# Tuning a minibinder against a primase/polymerase domain

The surface this binder covers is a set of beta strands and their flanking loops, where nonpolar side chains lie among glycines and arginines. It belongs to the N-terminal domain of a bifunctional DNA primase/polymerase from Streptomycetaceae.

The target sequence: MTGSDVRAAVEWLASVAPDPAACRWEWERNPQGVALLPAGRRWDVLVLPRELGYPAFDVLTRLVSRPGPVLSGFGDGRMGFFVPPGTVARWIGTGVRGVGLGTWILVPYPGRASGGVRWLIPPDGSDALIDAALLELAMHEAAATARGGGLGGSRDGDGGGWSGAGG

The starting design, an 82-residue minibinder: MLRIRIRVRDDDDEVAEYVMTRPADNFRADPRKIVADATRRVASEFGLDVADALTIYDFRERGGTIHVDIEIFVDARRRRRR

Backbone model:
């Protein structure tokens, strides 16, 4: 991530803060720190457990080149997927924690990993967000693969470099 | 009045809960700082830096009281991973 990319991400994230300048100043003082940001204005976050989040991330990145901002490494390995505002209010799936209007979340500085929490895909300064329907599809595919893959075992012990086994 | 509830969760399980109440004038010192300090103390009891924890704050105002529900997600596997 370049310096200009970091500045764009910081501006985009800070734009939702009650005091954007204070948010940017706090990160300048402590780039290993976090900022408390409100969801529901420019983005919502769907928080997935690591067992589902990592496979869903893999599916997303195979479907689109730039799906949208993704955080990883929270506590138990949870992942945050940045989606359009209002997605949480419409979400009926189970096993995810929605972060939407009225809820705030601690967000790490885009330019540095804060311990274990890091951006897998940082914001690029645009309103490009993960398509909620596409994320739901990726989660379903990931869940189906986990159930089948966990029991079926890999036949390929010789390291075939690809897995084109779509269902 | 500020009512703070901190729930510590491991996956879907609640492993601890802390409840505290603060007078409204404590908001003049920035309630985010008050809440962040409380969150940091709770996270440290589980061996976790708050910067590495998923922490979600739900602010609601009702009847002149601001309710802050906080969820901190911990990793039971990290505690057992030794």
């Amino acid at each position: 991530m370049t310096g200009s990319d970091v500045r764009a991400a910081v501006e985009w994230l800070a734009s939702v803060a009650p005091d954007p300048a204070a948010c940017r100043w706090e990160w300048e003082r402590n780039p290993q720190g976090v900022a408390l940001l409100p969801a529901g204005r420019r983005w919502d976050v769907l928080v997935l457990p690591r067992e589902l989040g990592y496979p869903a991330f893999d599916v997303l990145t195979r479907l689109v080149s730039r799906p949208g901002p993704v955080l990883s490494g929270f506590g138990d390995g949870r992942m945050g997927f940045f989606v359009p505002p209002g997605t949480v209010a419409r979400w009926i799936g189970t096993g995810v924690r929605g972060v939407g209007l009225g809820t705030w979340i601690l967000v790490p500085y885009p330019g540095r990993a804060s311990g274990g929490v890091r951006w897998l895909i940082p914001p690029d300064g645009s309103d490009a967000l993960i398509d909620a329907a596409l994320l739901e599809l990726a989660m379903h595919e990931a869940a189906a693969t986990a159930r089948g893959g966990g029991l079926g075992g890999s036949r390929d012990g010789d390291g075939g470099g690809w897995s084109g086994a779509g269902g | 009045m500020l009512r703070i509830r901190i729930r510590v969760r491991d996956d879907d399980d609640e492993v601890a809960e802390y409840v505290m109440t603060r007078p409204a004038d404590n908001f003049r010192a920035d309630p985010r700082k008050i809440v962040a300090d409380a969150t940091r103390r709770v996270a440290s009891e589980f061996g976790l830096d708050v910067a590495d924890a998923l922490t979600i704050y739900d602010f609601r105002e009702r009847g002149g009281t601001i309710h802050v529900d906080i969820e901190i997600f911990v990793d039971a596997r990290r505690r057992r991973r030794r």

Every structure and outcome here is a prediction, and none comes from an experiment.

At the start, the binder's third strand forms backbone hydrogen bonds with the target's Trp104 and Leu106, and the loop before it reaches toward the target's Phe74 and Gly75. Each round makes one or two swaps in the parent, the best design so far, and is compared with it.

## D58N/R77A

What happens when the binder loses two charges through D58N/R77A? The predicted effect is negative, and the parent stays. On the third strand, Asn58 only grazes the target's Gly102 and Thr103, as Asp58 does, while position 77, in the second helix, has no lasting target contact either way.

Elsewhere, the binder's Leu54 loses touch with the target's Ile105, and its Arg9 comes near the like-charged target Arg97. Either shift could be costly, but neither swap can be blamed alone.

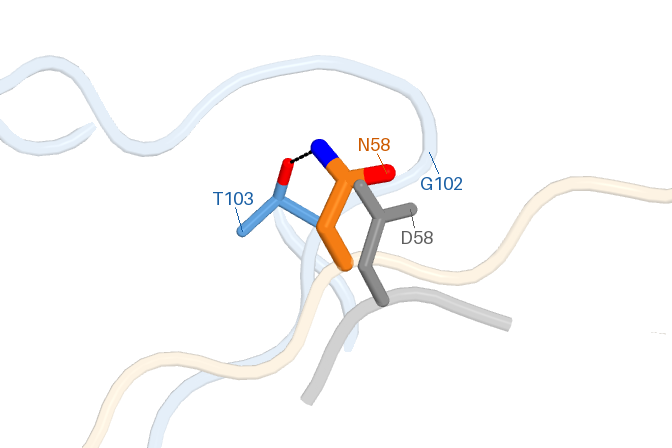
D58N beside the target's Gly102 and Thr103, with the old side chain gray, the new one orange and target residues blue. Here and below, any dashes link polar atoms that lie close in one sampled model; the discussion ignores those that don't recur across predictions.

## I56P

Can the third strand take I56P? The variant underperforms badly in silico. The parent's Ile56 rests against the target's Arg97 and Val99, whereas the proline version has no reliably modelled placement. Proline lacks a backbone NH and fits poorly within a strand, so it probably disturbs the pairing on either side as well as the nonpolar contact.

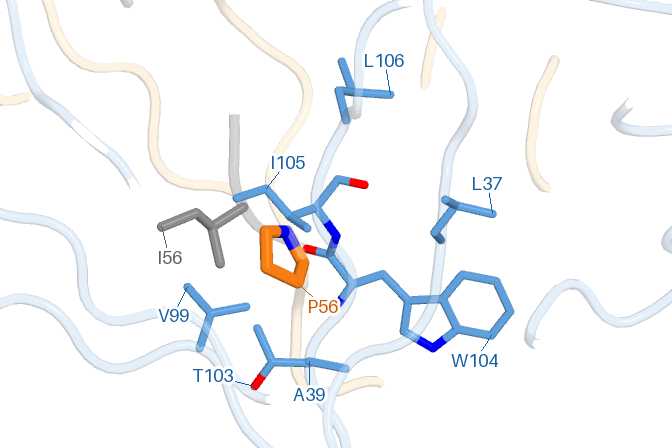
I56P overlaid on the parent's pose, near the target's Val99, Trp104, Ile105 and Leu106.

## F73N

How does F73N fare on the binder's fourth strand? Predicted affinity is much lower. Phe73 lies against the target's Arg78, and with asparagine the docking becomes uncertain. An aromatic ring offers arginine a broad face to lean on, which a small polar amide is unlikely to replace.

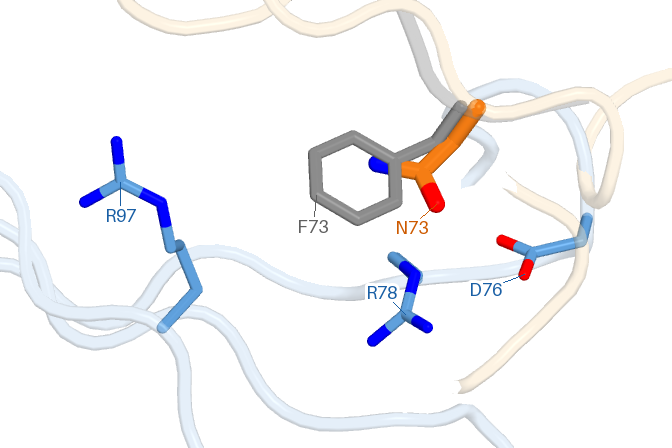
F73N superimposed on the parent's pose, with the target's Asp76, Arg78 and Arg97.

## A51V

What does A51V do in the loop before the third strand? It is inferior by the score. The binder's Ala51 just brushes the target's Gln32, Val34 and Val117, and the valine variant cannot be placed with confidence. A branched side chain may crowd this spot or strain the loop.

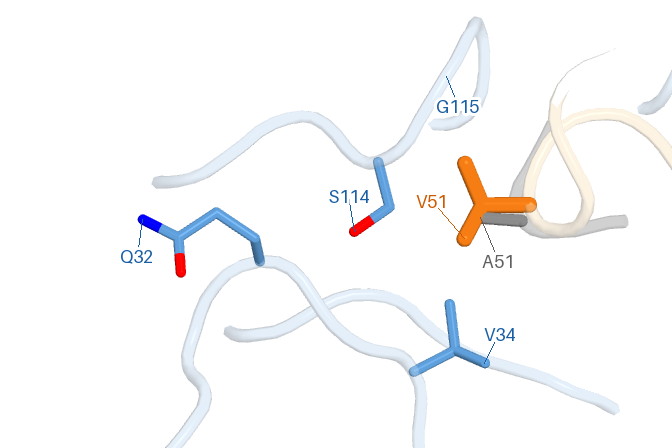
A51V with the target's Gln32, Val34, Ser114 and Gly115.

## E71Q

Does E71Q matter on the fourth strand? The swap is predicted to be deleterious. The binder's Glu71 forms a salt bridge with the target's Arg97, and the glutamine variant has no dependable binding geometry. Since glutamine keeps nearly the same shape, the missing negative charge is the likeliest cause.

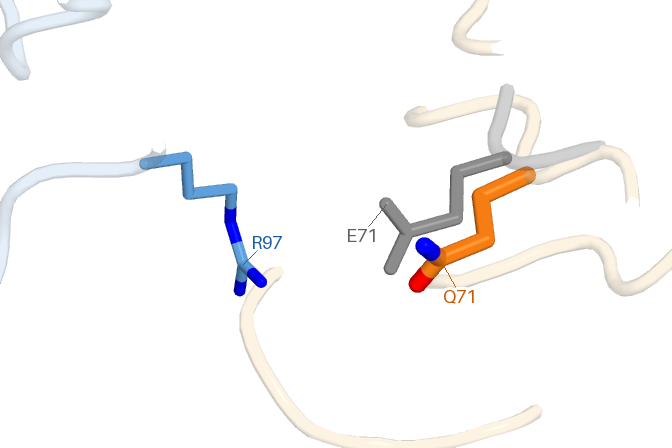
E71Q next to the target's Arg97.

## A51R

What about a long, charged side chain, with A51R? The predicted effect is strongly negative. Alanine's light touch on the target's Gln32, Val34 and Val117 gives way to an unresolved pose. Together with the valine result, this suggests that binder position 51 has little room, and arginine's charge may add to the trouble.

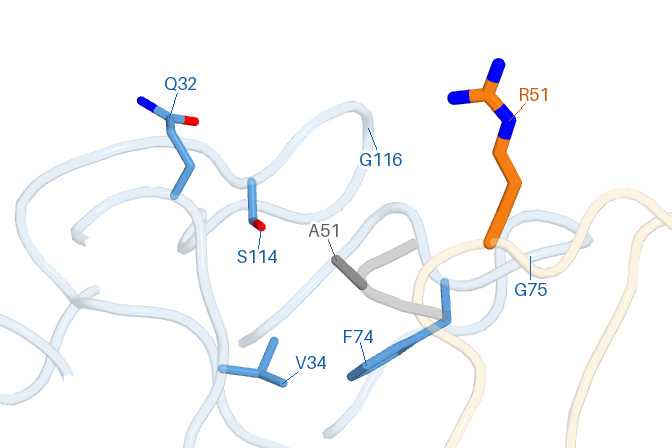
A51R laid onto the parent's pose, near the target's Gln32, Val34, Phe74 and Gly116.

## D52Y

How does the same loop respond to D52Y? Predicted affinity is lower. The binder's Asp52 makes a backbone-to-backbone hydrogen bond with the target's Gly75 and also bonds to the backbone of Gly116. With tyrosine, the model does not settle on a trustworthy complex. A bulky, uncharged ring may fit poorly between these two target loops.

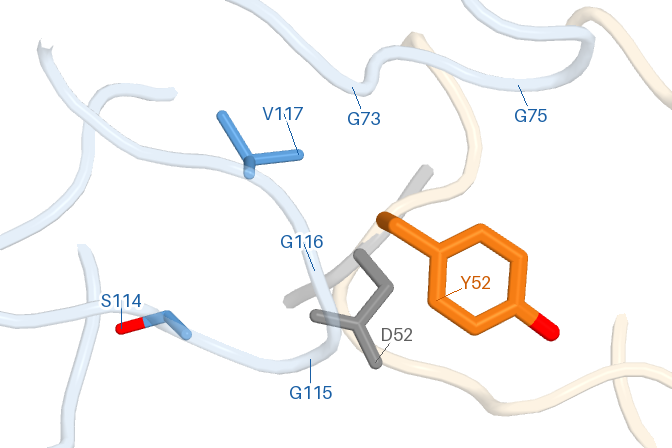
D52Y among the target's Gly73, Gly75, Gly116 and Val117.

## D58W/D75F

What comes of adding two aromatics through D58W/D75F? The pair is far inferior by the score. In the parent, Asp58 skims the target's Gly102 and Thr103, and Asp75, in a loop, sits against the target's Asp76. The variant's position on the target is uncertain. Either ring could be too bulky, but this round cannot separate them.

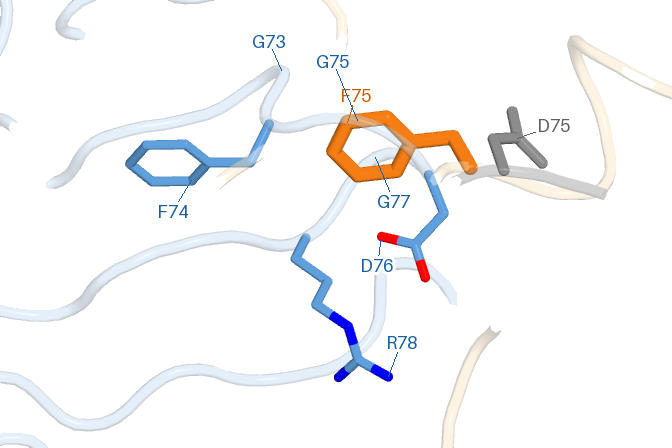
D75F overlaid on the parent's pose, beside the target's Phe74, Gly75, Asp76 and Arg78.

## A53G

Does removing one methyl group with A53G register? It does, and predicted affinity falls sharply. The binder's Ala53 makes only glancing contact with the target's Phe74 and Gly75, yet the glycine variant loses a well-defined pose. So faint a contact does not explain the drop. Glycine's flexibility may loosen the loop that positions its neighbours.

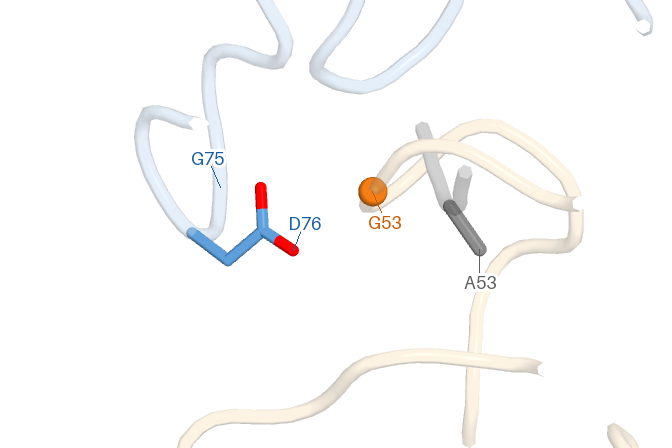
A53G near the target's Gly75 and Asp76.

## D58R

What does a charge reversal, D58R, bring? It is predicted to be neutral, so the starting design remains the parent. The binder's Arg58 grazes the target's Gly102 and Thr103 just as aspartate does. An acid seems dispensable here, which cautions against blaming position 58 for the two earlier double swaps.

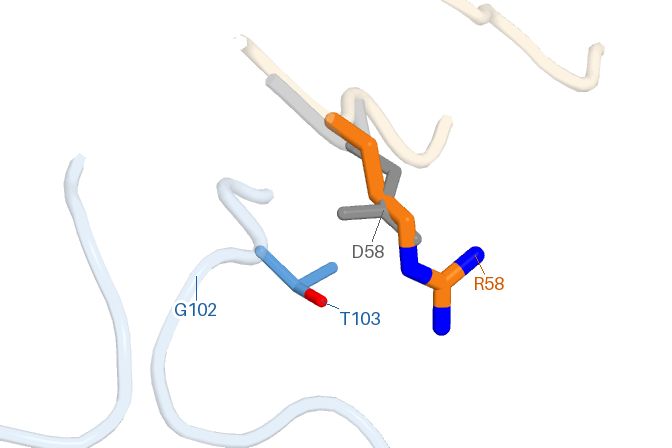
D58R beside the target's Gly102 and Thr103.

## I56Y

Is I56Y a workable exchange on the third strand? It is predicted to be highly deleterious. Isoleucine's contact with the target's Arg97 and Val99 is replaced by no clear docking arrangement. Tyrosine suits strands well, so with both it and proline faring poorly, the site appears to need a compact aliphatic shape as well as a regular backbone.

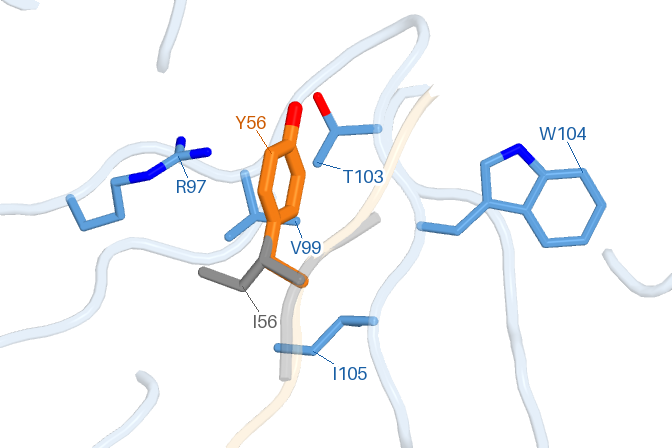
I56Y superimposed on the parent's pose, with the target's Arg97, Val99 and Trp104.

## F59L

How does F59L perform farther along that strand? It underperforms the parent in silico. The binder's Phe59 leans on the target's Trp104, while Leu59 gives up that contact and makes a backbone hydrogen bond with the target's Gly102.

The binder's Val35 also gains the target's Leu36, but its Tyr57 loses the target's Leu106. The gains apparently fail to repay the lost aromatic packing.

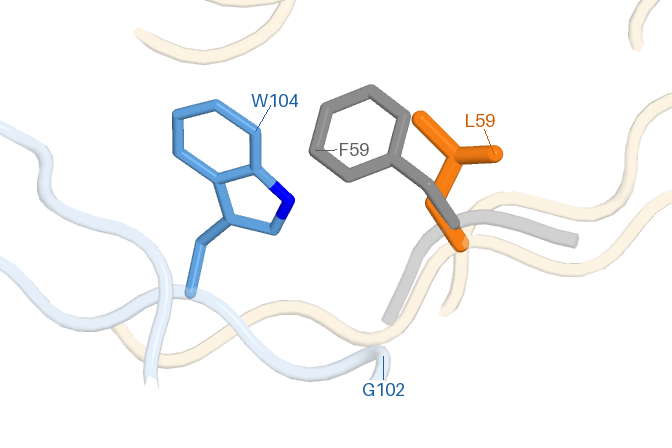
F59L with the target's Gly102 and Trp104.

## A36V/R80L

What do two helix swaps, A36V/R80L, do together? Their predicted effect is positive, and this variant becomes the parent. In the binder's first helix, Ala36 has no persistent target contact, whereas Val36 just reaches the target's Val34 and Leu106. Position 80, in the second helix, makes no regular contact as either residue.

Valine may help cover the nonpolar patch, but its touch is light and neither swap is tested alone. The gain comes despite the binder's Asp11 moving near the like-charged target Glu51.

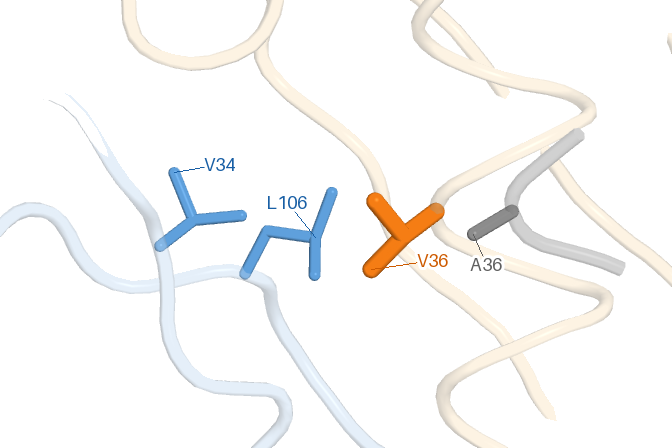
A36V facing the target's Val34 and Leu106.

## L54I

Can an exchange of isomers, L54I, make a difference? Yes, the variant is superior by the score and takes over as the parent. At the end of the binder's loop, Leu54 contacts the target's Val47, Phe74 and Arg78. Ile54 keeps Arg78 and trades the other two for Gly73, Met79 and Val117.

Isoleucine branches closer to the backbone, which may fit this hollow better and favor the extended shape leading into the third strand.

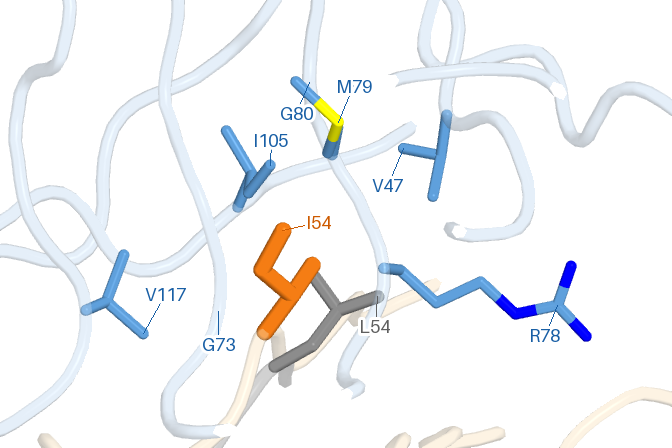
L54I surrounded by the target's Val47, Gly73, Arg78, Met79 and Val117.

## D52E

What does one extra methylene do in D52E? Predicted affinity is higher, and the swap is kept. In the current parent, the binder's Asp52 has a backbone hydrogen bond with the target's Phe74. Glu52 preserves it and also nestles against the target's Phe74 and Gly116, although the binder's Asp11 loses a backbone hydrogen bond to the target's Arg78.

Glutamate seems to add reach while keeping the charge and flexibility that tyrosine lacks.

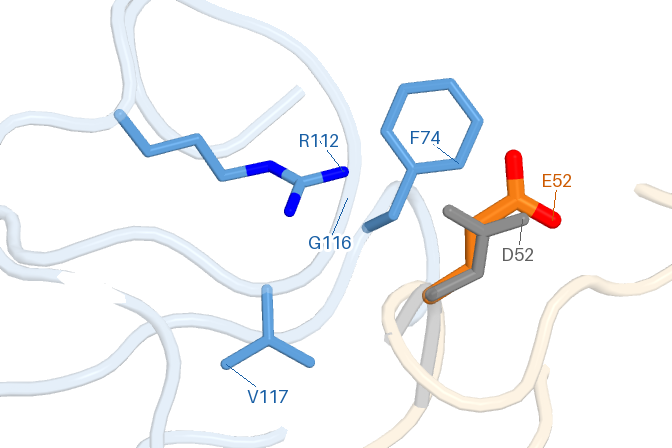
D52E with the target's Phe74, Arg112, Gly116 and Val117.

## The resulting design

The best design carries A36V/D52E/L54I/R80L. It far outperforms the start in silico, and its interface is modelled with confidence.

Its sequence: MLRIRIRVRDDDDEVAEYVMTRPADNFRADPRKIVVDATRRVASEFGLDVAEAITIYDFRERGGTIHVDIEIFVDARRRLRR

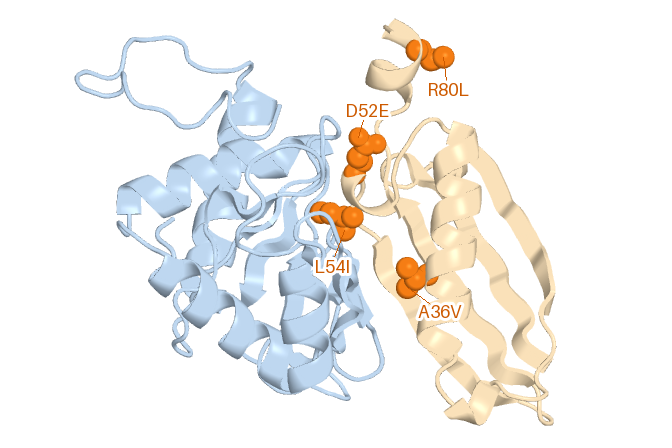
The final complex, with the target pale blue, the binder pale orange and side chains that differ from the start as orange spheres.

## What this target wants

The predictions favor a binder strand paired with the target's backbone, here through Thr55 and Tyr57. Along it, they favor a compact aliphatic residue at 56 against the target's Arg97 and Val99, and an aromatic at 59 against Trp104. The binder's Arg32, Val36 and Tyr57 help cover the target's Leu36, though Val36 shares its credit with Leu80.

In the preceding loop, the preferred pattern is alanine at 51 and 53, glutamate at 52, and isoleucine at 54 to fill the hollow by the target's Met79 and Val117.

The target's arginines are met by acids and a ring. The binder's Glu71 pairs with Arg97 and its Phe73 lies against Arg78, while its Asp10 and Asp11, both untested, bridge to Arg50 and Arg78. The binder's Asp58 also reaches the target's Arg97 in the final model, although it tolerates arginine in the starting design.

The predictions argue against larger side chains at binder position 51, tyrosine at 52, glycine at 53, and proline or tyrosine at 56. They also disfavor removing the rings at 59 and 73 or the charge at 71.